# Substitutions in a minibinder against a cyanobacterial nitrogen fixation protein

Target, a nitrogen fixation protein from Cyanophyceae: MGTAGHFSQRLIMKEISTDKTTLCPSARPESENSVVFGVISGTVAEPRVAYLKQPQPITDELIAKTSPITPAEIFRTAAPCAATGCQHFDGKNCSLATRIVADFPTVTEELPPCSIRRDCRWWQQEGKVACMRCPQVITDNYNPSELAAKVALPNKH

Starting binder: QKFRRLMRKRINELLEMLMEMLEQREDSEDEEEIRRQIYEYLEEIYGRHPPEFEEYFRELEAAQ

Folding the sequences together gives this model.
């Protein structure tokens, strides 16, 4: 590729970057560098999370063991925040996190034992109130509730 | 019936894997409750896909 400044652009992105260490907790399992941090439980209408003590990578063996359902239907996964590459990023904040805090009820009274909290964009932006709502957020719900679908889309009401 | 038994066997295999992934949690106080909640969720997911899952298991058996 012959674009001038290619190396300078990557260096700048690394120094002021979207934080390779900053994670989106609502990533798809197929996202690059994704990790599993939770197992979905509860009901499809009211999903919850059983949290892993340590994040684990998505492997081909793990994917094969989930067939015929997909990893997205049973795992909560995180991946590096794409920031400007993400439809929810407004230049400063993750608008999905903002809408979750505004629109979803809390589903726990205590901070869940989340293994990715330190690096989580939603924790860094919203703190505890995002974590108390996060268990009900599923990226690829087979038939999401009307509220979950509304929150996941960037569109207005 | 045999097809429903195959589905239940698959759910139990997946549940065992998931509980192994979760066993690294030292702050879990109710492993049996977590197991039950995940099992009921998996039953719901499998129940919502019966036409596709029946075809999947049928093809899997034919490949043997």
């Amino acid at each position: 590729m012959g674009t001038a400044g290619h190396f300078s652009q990557r260096l700048i992105m690394k120094e002021i970057s979207t934080d390779k260490t900053t994670l989106c907790p609502s990533a798809r399992p197929e996202s690059e560098n994704s990790v599993v941090f939770g197992v979905i439980s509860g009901t499809v209408a009211e999903p919850r999370v059983a949290y892993l003590k340590q994040p684990q990578p998505i492997t081909d063996e793990l994917i094969a063991k989930t067939s015929p359902i997909t990893p997205a239907e049973i795992f909560r996964t995180a991946a590096p925040c794409a920031a400007t590459g993400c439809q929810h990023f407004d230049g400063k904040n993750c608008s999905l996190a903002t809408r979750i805090v505004a629109d979803f009820p809390t589903v726990t009274e205590e901070l869940p034992p989340c293994s990715i909290r330190r690096d989580c964009r939603w924790w860094q932006q919203e703190g505890k109130v995002a974590c108390m709502r996060c268990p009900q957020v599923i990226t690829d719900n087979y038939n999401p509730s009307e509220l979950a679908a509304k929150v996941a889309l960037p569109n207005k009401h | 019936q045999k097809f429903r038994r195959l589905m239940r066997k698959r759910i139990n295999e997946l549940l065992e894997m998931l509980m192994e992934m979760l066993e690294q949690r030292e702050d879990s106080e109710d492993e049996e409750e977590i197991r039950r909640q995940i099992y009921e969720y998996l039953e719901e997911i499998y129940g919502r896909h019966p036409p596709e899952f029946e075809e999947y298991f049928r093809e899997l058996e034919a490949a043997q």

Nothing here is measured in the laboratory; all structures and outcomes are computed predictions.

## Variant 1

L22E/Q37Y/Y41K/H49N is predicted to bind much more weakly than the starting design, the first baseline. Glutamate at binder position 22 gives up leucine's nonpolar contacts with target V39, A50 and L52, and N49 loses the hydrogen bond to target E73. The pose shifts, with binder Y37 taking over much of Y41's site along target residues 40–44 while K41 pairs with target E73. Lost hydrophobic packing plausibly outweighs these gains.

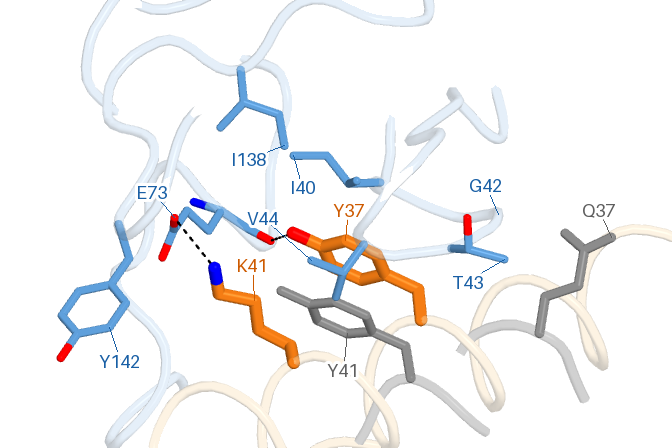
Y41K and Q37Y near target I40, V44 and E73, with the old binder laid onto the new pose (old side chains gray, new orange, target residues blue). Throughout, dashed lines are the polar contacts of just the one model drawn; the text follows the consensus of the predictions, so the two can differ.

## Variant 2

Y41L/L42F/H49E/Y56Q is predicted to impair binding. Binder F42 gains packing against target I69 and I74, but L41 cannot make tyrosine's hydrogen bond to the target E73 backbone. Binder E49 loses touch with target E73, whose charge may repel it, and Q56 only grazes target P68, where tyrosine rested. Any of these losses could contribute.

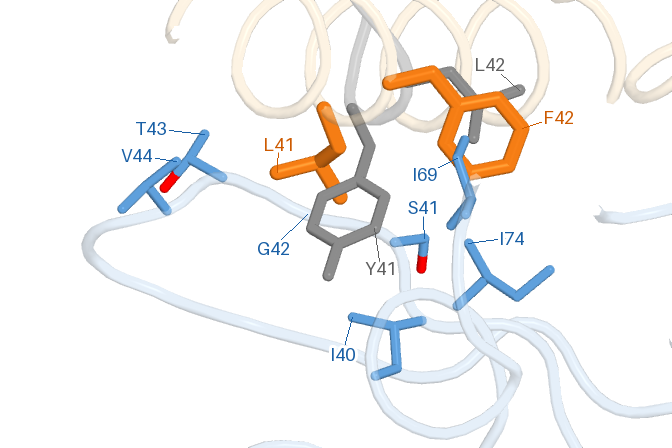
Y41L and L42F beside target I40, V44, I69 and I74.

## Variant 3

Weaker binding is predicted for L18V/I45Y. Binder V18 still meets target V39 and F75, though its shorter side chain may fill the space less well. Binder Y45 trades contact with target V44 for a hydrogen bond to target E73, while binder H49 loses its own bond to that glutamate, suggesting little net polar gain.

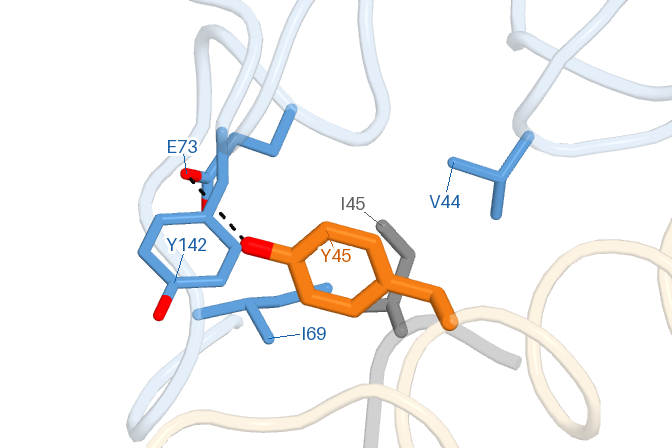
I45Y among target V44, I69, E73 and Y142.

## Variant 4

R10L/L14N/L22I/I38Q is predicted to impair binding severely. In the binder's first helix, L10 cannot replace arginine's hydrogen bonds to the backbone of target A64, K65 and S67, and polar N14 leaves target I74. Binder I22 no longer reaches target L52, and Q38 exchanges packing on target V39 for a hydrogen bond to the target I40 backbone. The damage may be cumulative.

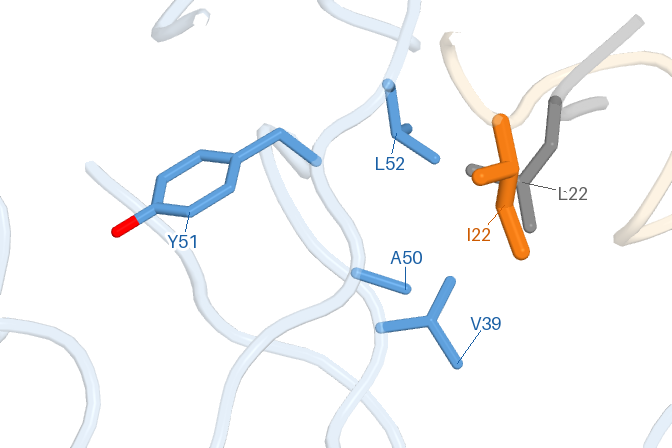
L22I next to target V39, A50 and L52.

## Variant 5

R10Y/L22V/I45Q/E52K is predicted to improve binding and becomes the baseline. In a shifted pose, binder Y10 lies against target S67, P68 and I69 and hydrogen-bonds to the target T66 backbone, so it both covers surface and satisfies a polar group. In the third helix, K52 replaces a glutamate that had no lasting contact, forming a salt bridge with target E73 and a hydrogen bond to the target P68 backbone.

Binder V22 retains target V39 and A50, whereas Q45 largely withdraws from the interface. Y10 and K52 are the likeliest contributors, although neither is tested alone.

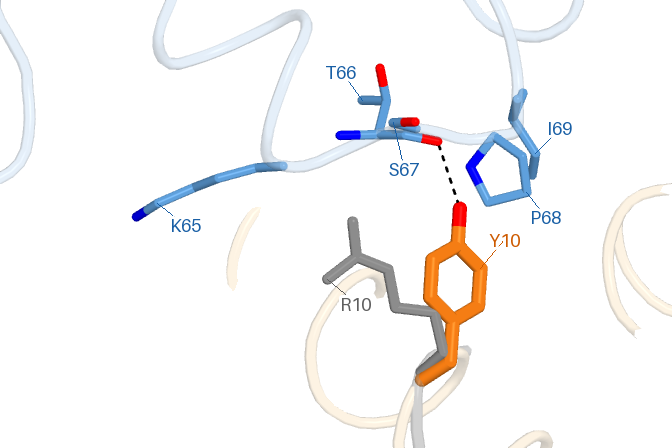
R10Y beside target T66, S67, P68 and I69, with the old binder laid onto the new pose.

## Variant 6

M17Y/Y46F leaves predicted binding essentially unchanged and is not retained. Binder Y17 keeps methionine's contact with target K65 but not with L62. In the second helix, F46 still rests against target I69 and also meets E73, suggesting that the tyrosine hydroxyl is dispensable in this baseline.

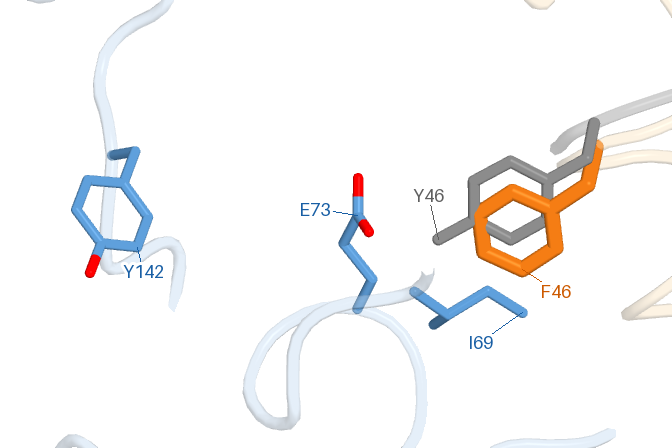
Y46F with target I69, E73 and Y142.

## Variant 7

E20M/H49Y is predicted to bind more weakly than the baseline. Binder position 20 keeps its backbone hydrogen bond to target K53. Loop residue Y49, unlike the histidine in this baseline, bonds to target E73 and contacts Y142. Binder Y10 loses target I69 and binder E44 loses target T43, but the contacts do not clearly explain the decline.

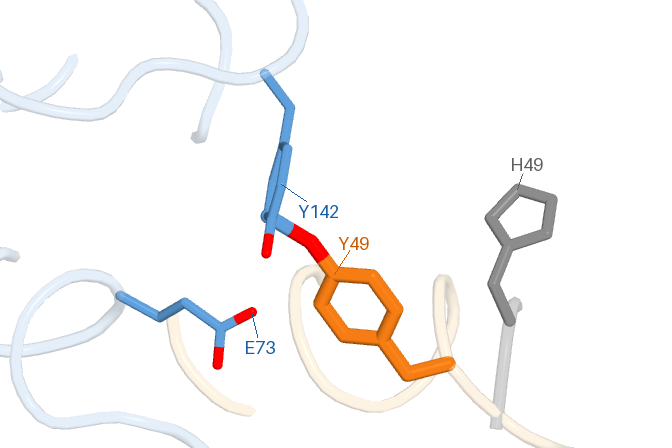
H49Y near target E73 and Y142, with the old binder laid onto the new pose.

## Variant 8

E23Q/Y46W is predicted to impair binding. Binder Q23 preserves glutamate's contacts with target Y51, K53 and P113 and adds a hydrogen bond to the P113 backbone, but removes a negative charge beside the lysine. Binder W46 loses target I69. Since phenylalanine is tolerated there, the larger indole may fit poorly.

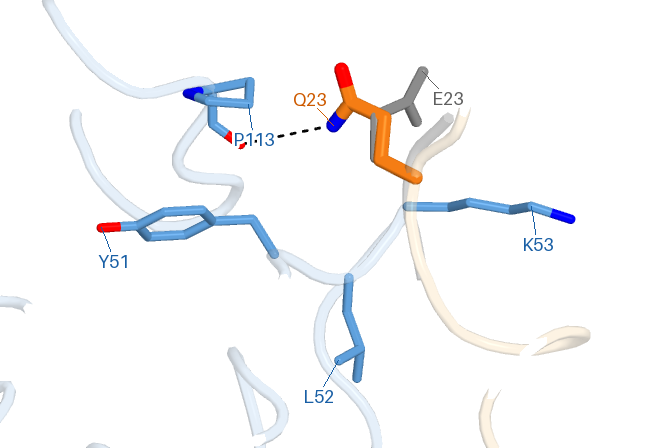
E23Q beside target Y51, K53 and P113.

## Variant 9

For V22A/E23Y/L42V/E44I, the prediction is much weaker binding. Binder A22 appears too short to maintain valine's packing against target V39 and A50. Binder Y23 keeps the backbone bond to target Y51 but leaves K53, and V42, like leucine, stays marginal. Binder I44 still touches target V44 but cannot hydrogen-bond to its backbone as glutamate did. Both nonpolar and polar anchoring thus diminish.

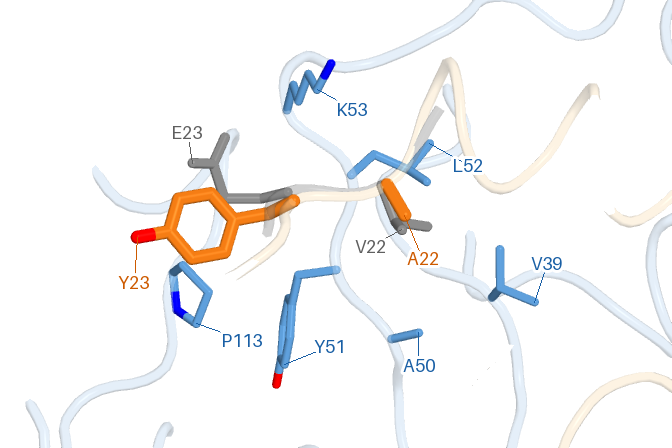
E23Y and V22A near target V39, A50, Y51 and K53.

## Variant 10

I34L/I38L/Y41Q/E44R is predicted to bind more weakly. Binder position 34 remains peripheral, and L38 loses target A50. Binder Q41 retains the hydrogen bond to the target E73 backbone but not the ring's packing against target I40 and S41. Binder R44 leaves target T43 and V44 to bond with the G42 backbone. Reduced coverage of target residues 40–44 is a plausible cause.

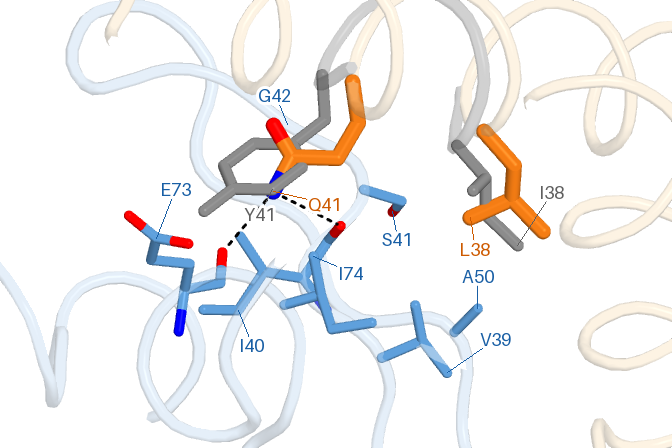
Y41Q and I38L near target V39, I40, S41, A50 and E73.

## Variant 11

Q37Y/E40Q is predicted to bind more tightly and is carried forward as the baseline. Binder Q37 had a backbone bond to target G42 and touched target R48; Y37 instead spreads across target I40, S41, G42, T43 and V44, a stretch that seems to suit a broad ring. Binder Q40 keeps target T43 and adds a hydrogen bond to the target V44 backbone, consistent with an amide's ability to donate one.

Q37Y also occurs in variant 1, so its value may depend on context, including the retention here of binder Y41 and a nonpolar residue 22.

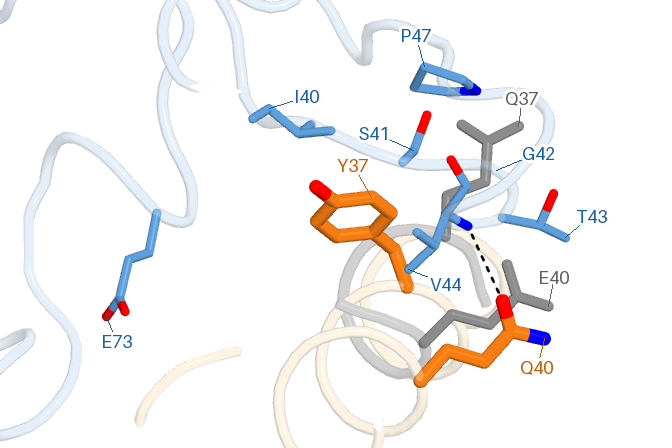
Q37Y and E40Q along target I40 through V44, with the old binder laid onto the new pose.

## Variant 12

L14W/E33D is predicted to impair binding sharply. Binder W14 adds target I74 to leucine's contact with T66, and D33 keeps the backbone bond to target G42. Elsewhere, binder M21 loses target L52 and F75. The bulky indole may disturb the seating of the first helix, though its effect is not separated from that of D33.

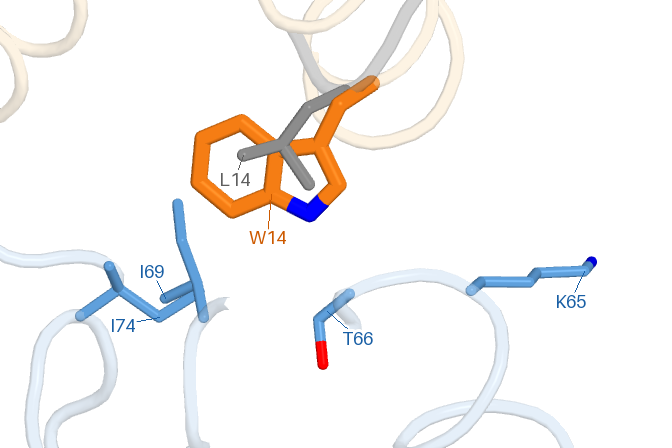
L14W among target K65, T66, I69 and I74.

## Variant 13

No appreciable change in binding is predicted for L14V/E23D, and the baseline stands. Binder V14 gives up packing against target T66 and only brushes K65, suggesting that the lost contact matters little. Binder D23 keeps both the negative charge and the backbone bond to target Y51, and also contacts target K53.

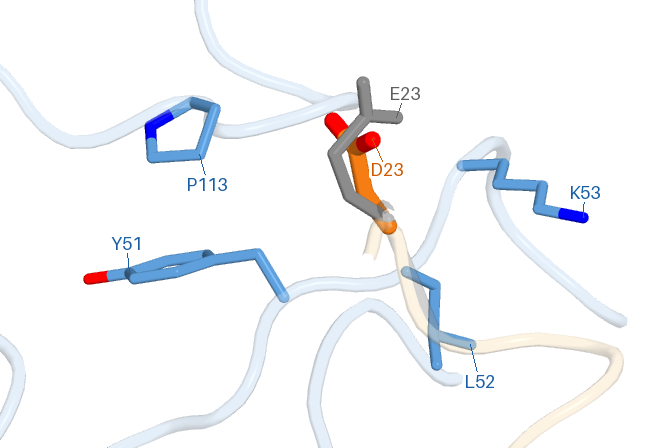
E23D beside target Y51, K53 and P113.

## Variant 14

K52L/F53L is predicted to bind far more weakly. Leucine at binder position 52 forfeits the salt bridge to target E73 and all contact with target P68. Binder L53 scarcely reaches target P68, whereas phenylalanine covered both P68 and I69. The third helix thus appears to need a polar anchor, an aromatic one, or both.

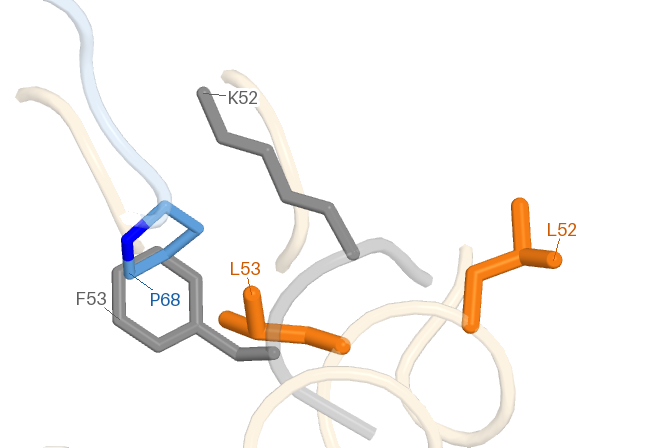
K52L and F53L near target P68, with the old binder laid onto the new pose.

## Variant 15

With E20I/R36N, predicted binding stays about the same, and neither substitution is kept. Binder I20 preserves the bond to target K53, as expected for a backbone interaction. Binder N36 loses arginine's contacts with target G42 and T43, and binder E33 loses its bond to target G42, so these contacts appear dispensable.

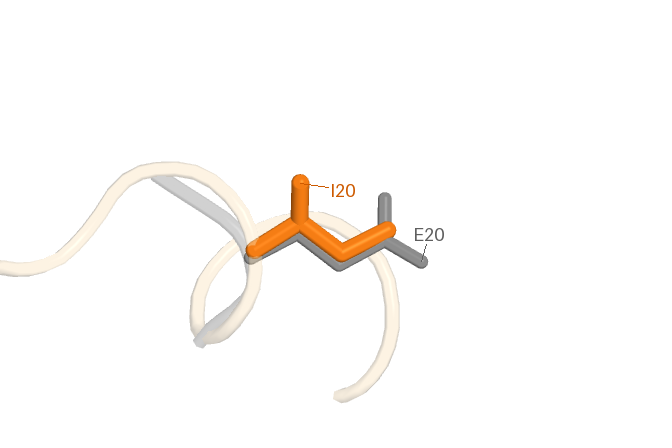
E20I, with no target residue close enough to be drawn.

## Variant 16

L14V/E33L is predicted to bind about as tightly as the baseline and is not adopted. Binder V14 again loosens contact with target T66 at no evident cost. Binder L33 maintains the backbone bond to target G42, suggesting that a negative charge is unnecessary here.

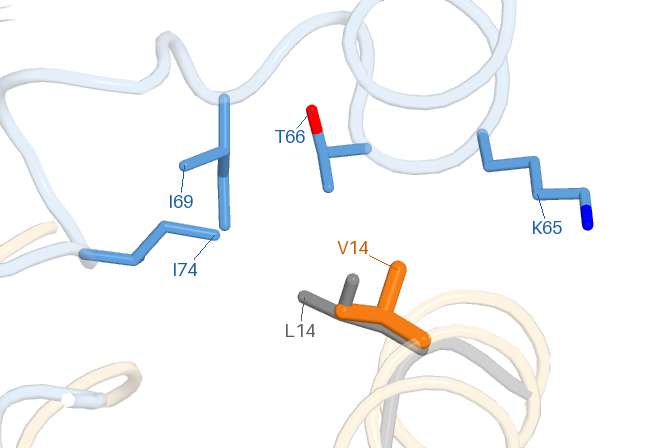
L14V near target K65, T66, I69 and I74.

## Final design and target preferences

The best design is variant 11, which carries R10Y/L22V/Q37Y/E40Q/I45Q/E52K. It has a confidently modelled interface and is predicted to bind much more tightly than the starting design.

Final binder: QKFRRLMRKYINELLEMLMEMVEQREDSEDEEEIRRYIYQYLEEQYGRHPPKFEEYFRELEAAQ

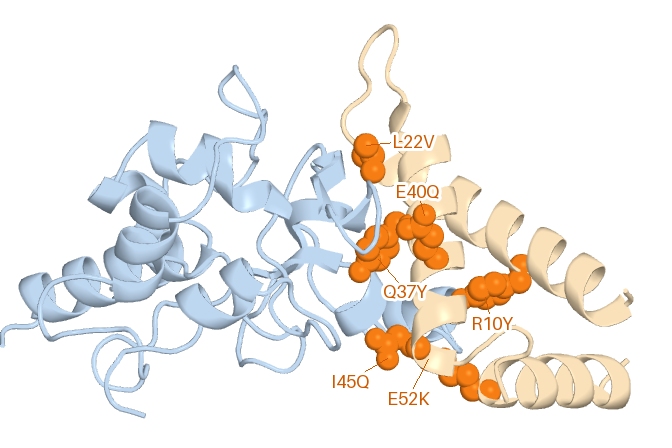
The final complex, with the target pale blue, the binder pale orange and side chains that differ from the start as orange spheres.

The predictions favor a binder that engages three regions, although combined substitutions leave individual contributions uncertain. Around target P68, I69 and E73, they favor aromatic residues at binder positions 10, 53 and 56, with a lysine at 52 to pair with E73 and bond to the P68 backbone. Along target residues 40–44, they favor a tyrosine at binder position 37 and a hydrogen-bond donor at 40, with binder Y41 alongside bonding to target E73. Over target V39, A50, L52, L62 and F75, they favor nonpolar side chains of moderate size, as in binder M17, L18, M21 and V22.

Binder positions 20, 33 and 36 tolerate at least some change, as do valine at 14, aspartate at 23 and phenylalanine at 46. Substitutions to avoid, judging from the variants predicted to bind more weakly, include tryptophan at 14 or 46, glutamate or alanine at 22, replacement of Y41, and the joint removal of K52 and F53.